# Editing a minibinder against a Fusobacterium methionine ABC transporter ATP-binding protein

The surface this 63-residue binder covers on its target, a Fusobacterium methionine ABC transporter ATP-binding protein, spans helices and strands bearing aromatic, aliphatic and charged side chains. All structures and binding effects here are computed, not measured.

Target: MTEKEFIKFYKRRNLSRSYKEAKGKVDLFWDTLLKALNEDGKVVLKNWGVFEKKEVKSRKVVLPKTNEAVIIGAKKKIKFRTGAGLQDAINSGDVDE

Starting binder: SEREIRRAARRLARRLNRSGDPERERILESVATDYLIVVLRELAASPGIDPNGEVELPFMPSQ

Predicted complex (target, then binder):
Amino acid sequence: MTEKEFIKFYKRRNLSRSYKEAKGKVDLFWDTLLKALNEDGKVVLKNWGVFEKKEVKSRKVVLPKTNEAVIIGAKKKIKFRTGAGLQDAINSGDVDE
Amino acid sequence: SEREIRRAARRLARRLNRSGDPERERILESVATDYLIVVLRELAASPGIDPNGEVELPFMPSQ
């Protein structure tokens, strides 16, 4: 699922008036989460897992076809490490609330 | 269950909402709810779940 597909999913579930409105709310969530990760290094969701920020530093790559060097800019990624409670729920297939 | 997902999302939203603005908290909770739903669906369907508990989220912004 891509970011665009997630925004459309959110829009439909939350009855947003437009894609732009839904995108704004999703962007707010990501910006806020990234701020928390920048300050704390990780965000723990008890029994579910831990969000961690991973930054991929700038690096030089060589294009295979032209053999030209290209600088790839730094990227920010968020990794999620599952917790025991989430793993138990997935493995059991339990639908009880 | 969706109820458990919403509870976790509310906890996350409260933790993230430093301003204390209730409307901001509601927005964060709603996005977090849907994000966790998708995460659960991807994890349940994905054969790539690492035995060490690390998961790469395919819908995460990479840029």

Each trial edits the template, the best binder so far. Edits carry forward only where stated.

## Trial 1: glutamate 4 to leucine, isoleucine 37 to arginine, leucine 40 to valine

Binder Glu4 grazes target Trp48, Ile37 grazes target Phe9 and Arg13, and Leu40 meets target Trp48, Leu86 and Ile90. What happens?

Result: The design ranks higher and becomes the template. Leu4 also grazes target Ala89, Arg37 meets target Arg13 despite their like charges, and Val40 touches target Trp48 and Val95. No single cause stands out.

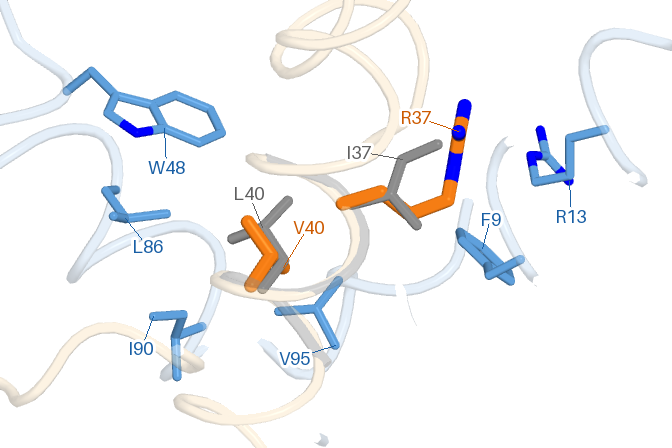
Leucine 40 to valine and isoleucine 37 to arginine (old gray, new orange) near target Trp48 and Arg13 (blue). Here and below, any dashes link polar atoms that lie close in one sampled model; the text follows the consensus of the predictions, so the two can differ.

## Trial 2: leucine 4 to tyrosine, leucine 28 to phenylalanine, valine 31 to arginine

Binder Leu4 grazes target Trp48, Leu28 meets target Phe29, and Val31 nestles among target Phe6, Tyr10, Val26 and Phe29. How do larger residues fare?

Result: The design ranks far lower. It cannot be placed reliably, plausibly because arginine brings charge into a hydrophobic pocket.

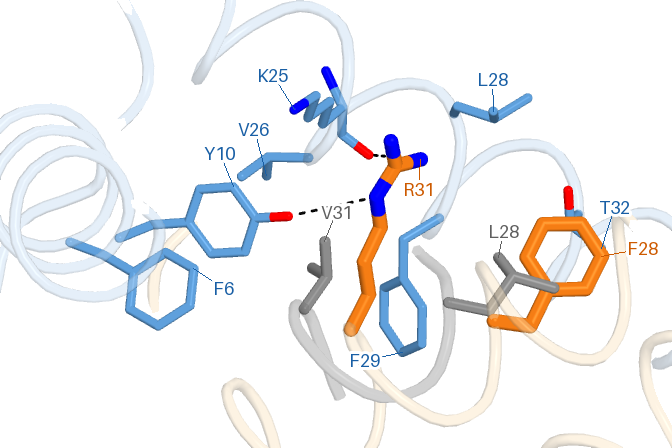
Valine 31 to arginine and leucine 28 to phenylalanine near target Phe6 and Phe29.

## Trial 3: aspartate 34 to alanine, glutamate 56 to phenylalanine, methionine 60 to valine

Binder Asp34 pairs with target Arg13, and Glu56 with target Lys77 and Lys79; Met60 touches target Trp30 and Ile78. What changes?

Result: Predicted binding holds level. The salt bridges vanish, perhaps offset by Phe56 lying against target Lys54 and Lys79.

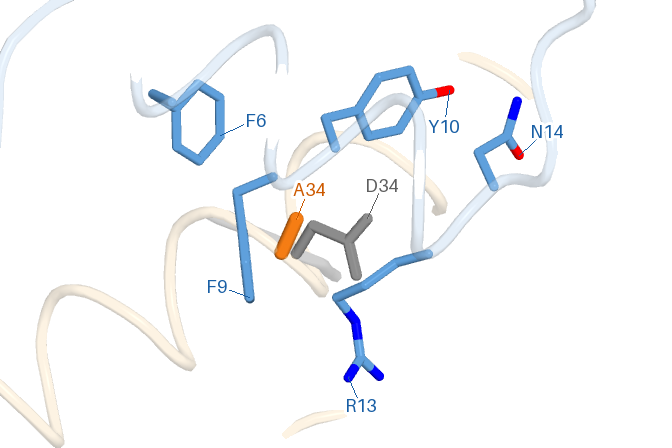
Aspartate 34 to alanine near target Arg13.

## Trial 4: arginine 15 to threonine, arginine 24 to leucine

Binder Arg15 pairs with target Asp40, and Arg24 touches target Leu28. What does removing both charges do?

Result: The modelled interface improves, giving a new template. Thr15 grazes target Val43 and Val44, while Leu24 keeps the contact with target Leu28. Uncharged residues may suit these nonpolar neighbours.

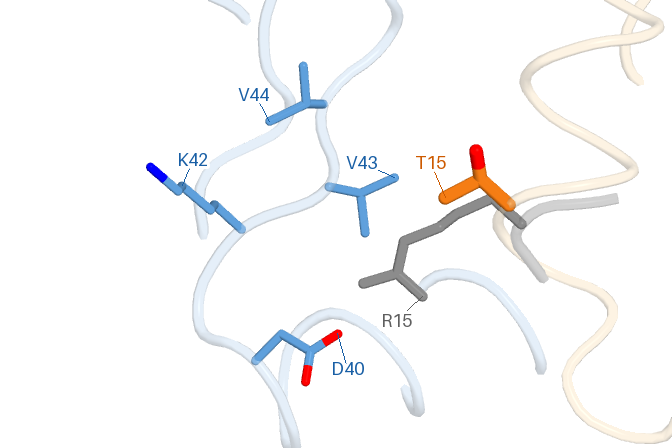
Arginine 15 to threonine near target Asp40 and Val43.

## Trial 5: valine 39 to alanine, serine 62 to histidine

Neither binder residue touches the target consistently. Do they matter?

Result: The ranking barely moves. His62 only brushes target Lys77 and Ile78, probably adding little.

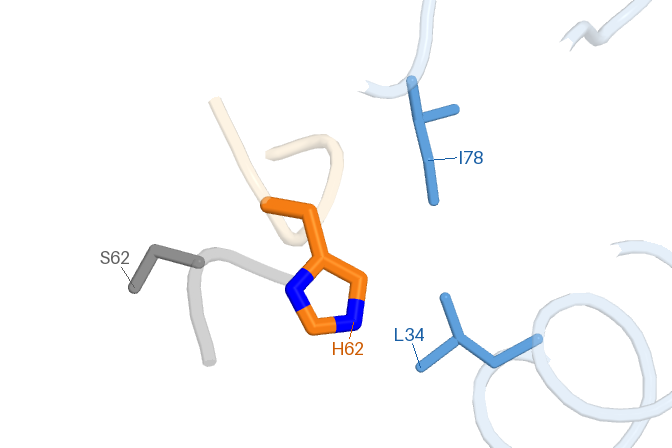
Serine 62 to histidine near target Ile78.

## Trial 6: arginine 18 to lysine, alanine 32 to tryptophan

Binder Arg18 contacts target Ala36, Glu39 and Asp40; Ala32 faces target Phe29. Better or worse?

Result: The design is predicted to bind worse. Lys18 keeps both salt bridges but loses target Ala36. Trp32 reaches target Leu33 and Phe51, possibly crowding binder Leu12, which loses target Phe29.

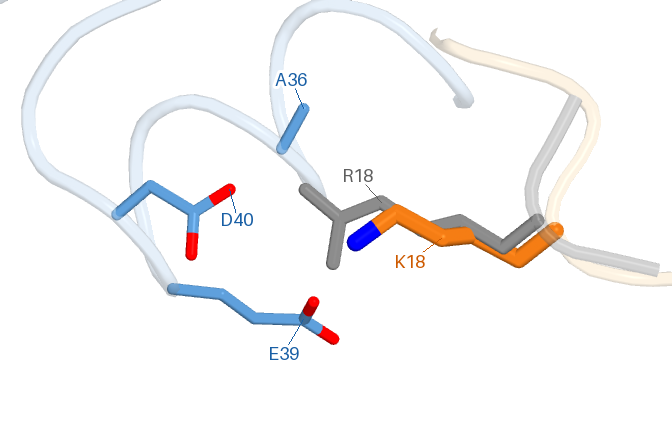
Arginine 18 to lysine near target Glu39 and Asp40.

## Trial 7: leucine 12 to methionine, leucine 24 to methionine, glutamate 56 to leucine

Binder Leu12 touches target Phe29 and Phe51, Leu24 meets target Leu28, and Glu56 pairs with target Lys77 and Lys79. What follows?

Result: Predicted binding is about unchanged. Met12 adds target Leu33 and Leu45, perhaps balancing the lost salt bridges.

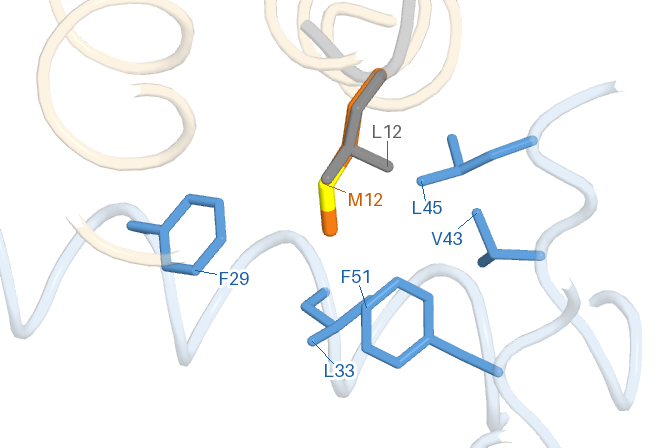
Leucine 12 to methionine near target Phe29 and Phe51.

## Trial 8: aspartate 21 to serine, valine 55 to alanine, serine 62 to histidine

Of these binder loop residues, only Val55 makes steady contact, with target Phe80 and Thr82. How does the design respond?

Result: It comes out far ahead in the prediction and becomes the template. Ala55 keeps the backbone hydrogen bond to target Phe80. His62 settles against target Leu34 and Ile78, bonding to the latter backbone to backbone. This may anchor the tail, although the same histidine brings no gain in trial 5.

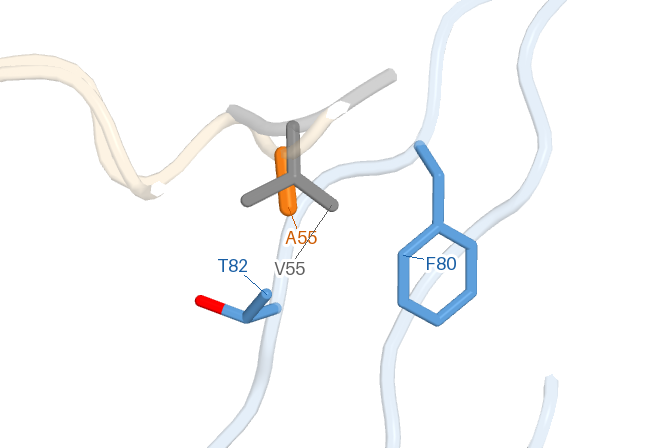
Valine 55 to alanine near target Phe80 and Thr82.

## Trial 9: leucine 4 to phenylalanine, arginine 11 to aspartate, arginine 37 to methionine

Binder Leu4 grazes target Trp48; Arg11 and Arg37 sit near target Lys46 and Arg13, respectively. What if these like-charge pairs go?

Result: The modelled interface deteriorates sharply. Phe4 and Met37 gain packing, but binder His62 no longer rests on target Leu34 and Ile78, a possible cause.

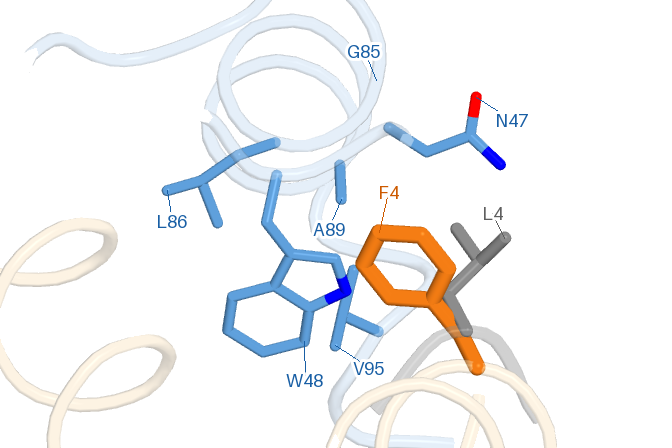
Leucine 4 to phenylalanine near target Trp48 and Ala89.

## Trial 10: arginine 11 to alanine, leucine 28 to phenylalanine

Binder Arg11 neighbours target Lys46, and binder Leu28 touches target Phe29 and Thr32. What is the effect?

Result: The edits are predicted to impair binding greatly. Phe28 gains target Leu28 while binder Leu24 loses it, suggesting crowding, though either edit could be responsible.

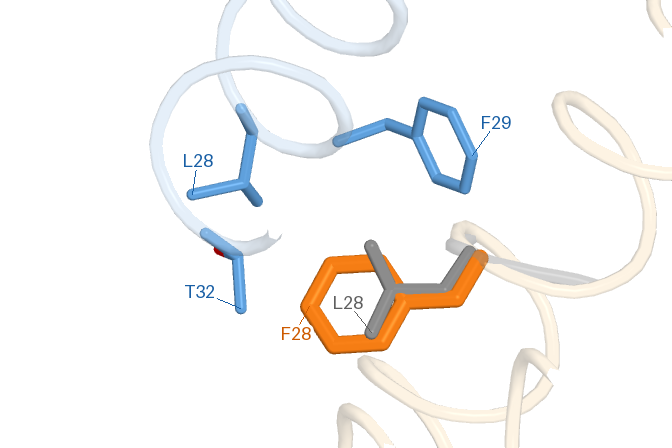
Leucine 28 to phenylalanine near target Phe29 and Thr32.

## Trial 11: arginine 11 to glutamate, serine 19 to glutamate

Binder Arg11 lies near target Lys46; Ser19 has no steady partner. How does negative charge fare?

Result: The design ranks far lower. Neither glutamate engages the target, and packing on target Met1 and Ile90 thins, for no evident reason.

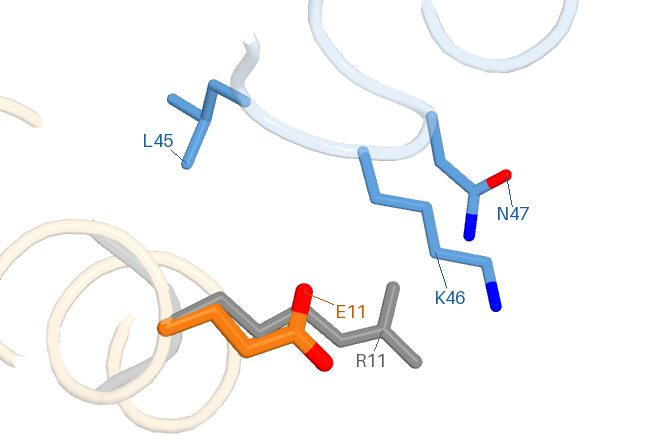
Arginine 11 to glutamate near target Lys46.

## Trial 12: serine 30 to leucine, arginine 41 to asparagine

Binder Ser30 hydrogen-bonds to target Tyr10; Arg41 lacks lasting contacts. What does replacing them do?

Result: The design is predicted to bind much worse. Leu30 merely brushes target Tyr10 and Asn14, so the lost hydrogen bond may contribute.

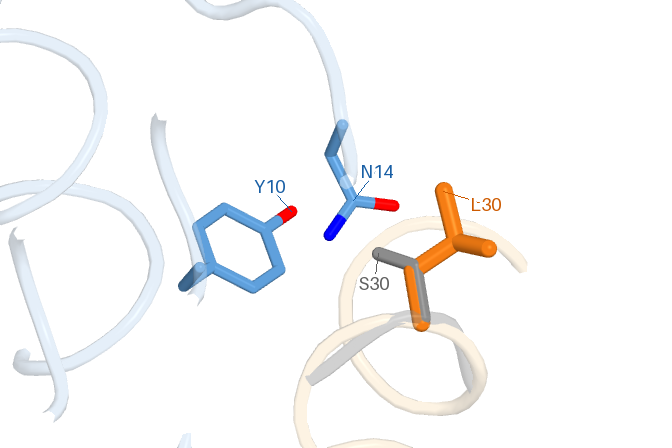
Serine 30 to leucine near target Tyr10.

## Trial 13: leucine 43 to phenylalanine, glutamate 54 to glutamine, leucine 57 to asparagine

Binder Leu43 touches target Ile90, Glu54 pairs with target Lys54, and Leu57 meets target Phe51 and Phe80. Which way does this go?

Result: The design comes out far behind in the prediction. Phe43 gains contacts, but Gln54 loses the salt bridge and polar Asn57 leaves both phenylalanines for target Trp30. Either loss could matter.

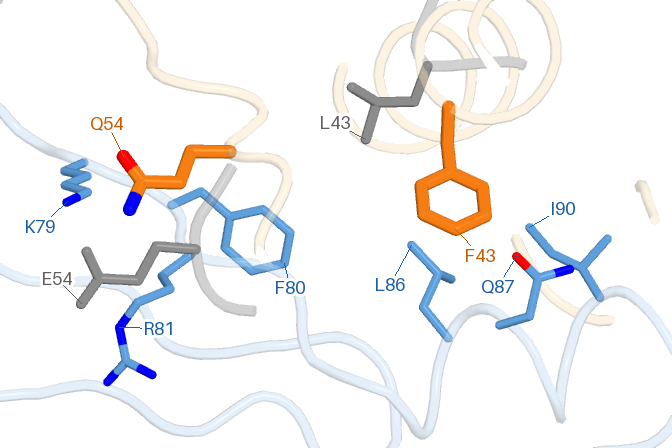
Glutamate 54 to glutamine and leucine 43 to phenylalanine near target Lys79 and Ile90, with the old binder overlaid on the new pose.

## Trial 14: aspartate 34 to glutamate, isoleucine 49 to arginine, glutamate 54 to leucine

Binder Asp34 bonds with target Arg13 and Asn14, Ile49 touches target Thr82, and Glu54 pairs with target Lys54. What results?

Result: The modelled interface deteriorates greatly. Of those target partners only Arg13 remains, which may explain the drop.

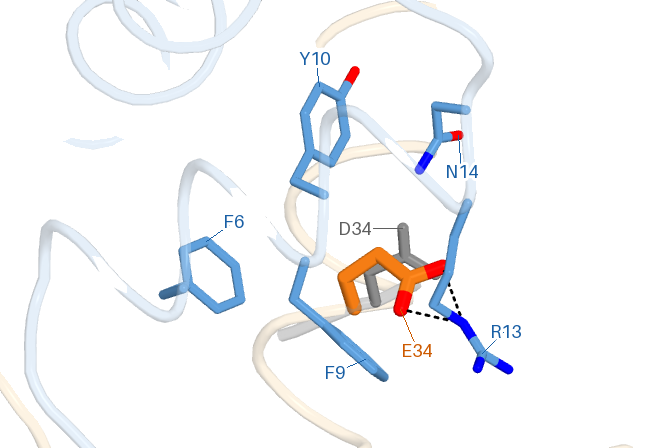
Aspartate 34 to glutamate near target Arg13 and Asn14.

## Trial 15: arginine 41 to tryptophan, isoleucine 49 to valine

Binder Arg41 has no regular partner, while Ile49 rests on target Thr82. Does the ranking move?

Result: The design ranks far lower. Neither replacement holds a contact, though that alone hardly explains so large a fall.

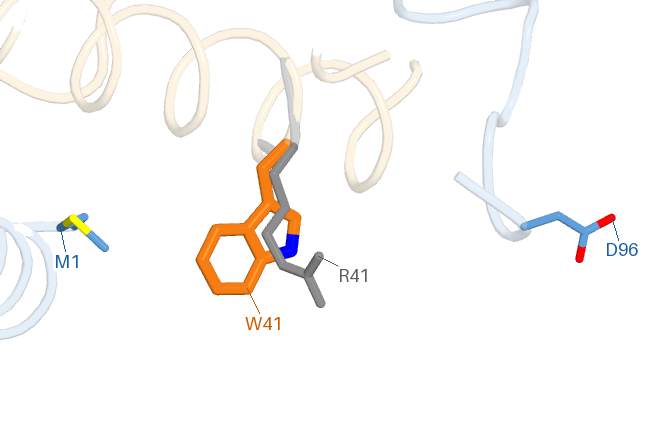
Arginine 41 to tryptophan with target Met1 and Asp96.

## Trial 16: leucine 4 to glutamate, valine 40 to leucine, alanine 55 to valine

Binder Leu4 grazes target Trp48, Val40 touches target Trp48 and Ala89, and Ala55 bonds to target Phe80. What does restoring the starting residues do?

Result: It is predicted to impair binding severely. Val55 regains packing, but binder Glu42 and Ala44 lose theirs on target Met1 and Ile90. The larger side chains might shift that helix end.

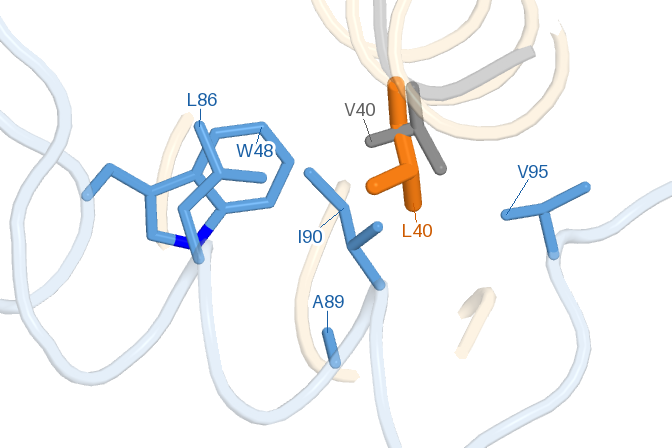
Valine 40 to leucine near target Trp48 and Ala89.

## Trial 17: arginine 11 to valine, asparagine 52 to tryptophan

Binder Arg11 neighbours target Lys46, and Asn52 grazes target Arg81. How do hydrophobic replacements fare?

Result: The design is predicted to bind far worse. Val11 meets target Leu45 and Trp52 finds no partner; the contacts leave the drop unexplained.

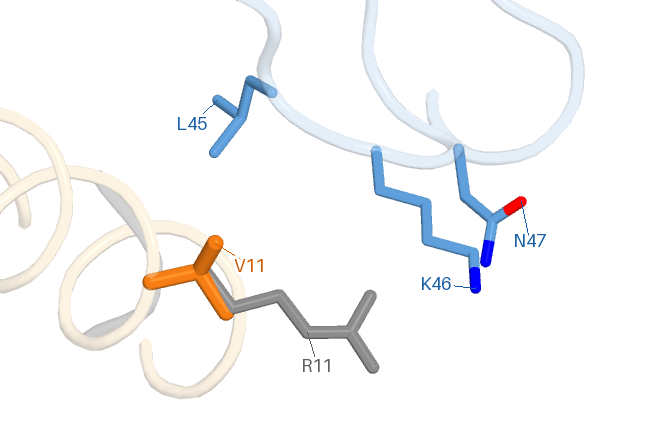
Arginine 11 to valine near target Leu45 and Lys46.

## What this target wants

The best design comes from trial 8, retains the edits of trials 1 and 4, and ranks far higher than the start.

Final binder: SERLIRRAARRLARTLNRSGSPELERILESVATDYLRVVVRELAASPGIDPNGEAELPFMPHQ

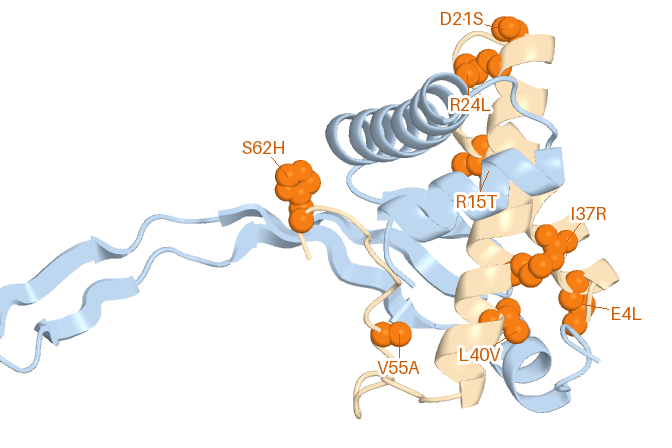
The final complex, with the target pale blue, the binder pale orange and changed side chains as orange spheres.

The predictions favor a hydrophobic helical face: binder Leu12, Leu16, Leu28, Val31 and Ala32 around target Phe29, and binder Ile5, Leu36 and Val40 against target Trp48. Uncharged residues appear to suit binder positions 15 and 24. Binder Arg18, Ser30 and Asp34 add polar contacts, although one design tolerates alanine at 34.

Along the target's strand, the favored binder makes backbone hydrogen bonds through Gly53, Ala55 and His62, supported by hydrophobic Ile49 and Leu57 and acidic Glu54.

The predictions disfavor binders with aromatic bulk at 28 or 32, arginine at 31, leucine at 30 or asparagine at 57. Every design replacing binder Arg11 also ranks far lower, despite the like charge nearby. Because edits always come in groups, each single-position preference remains an inference.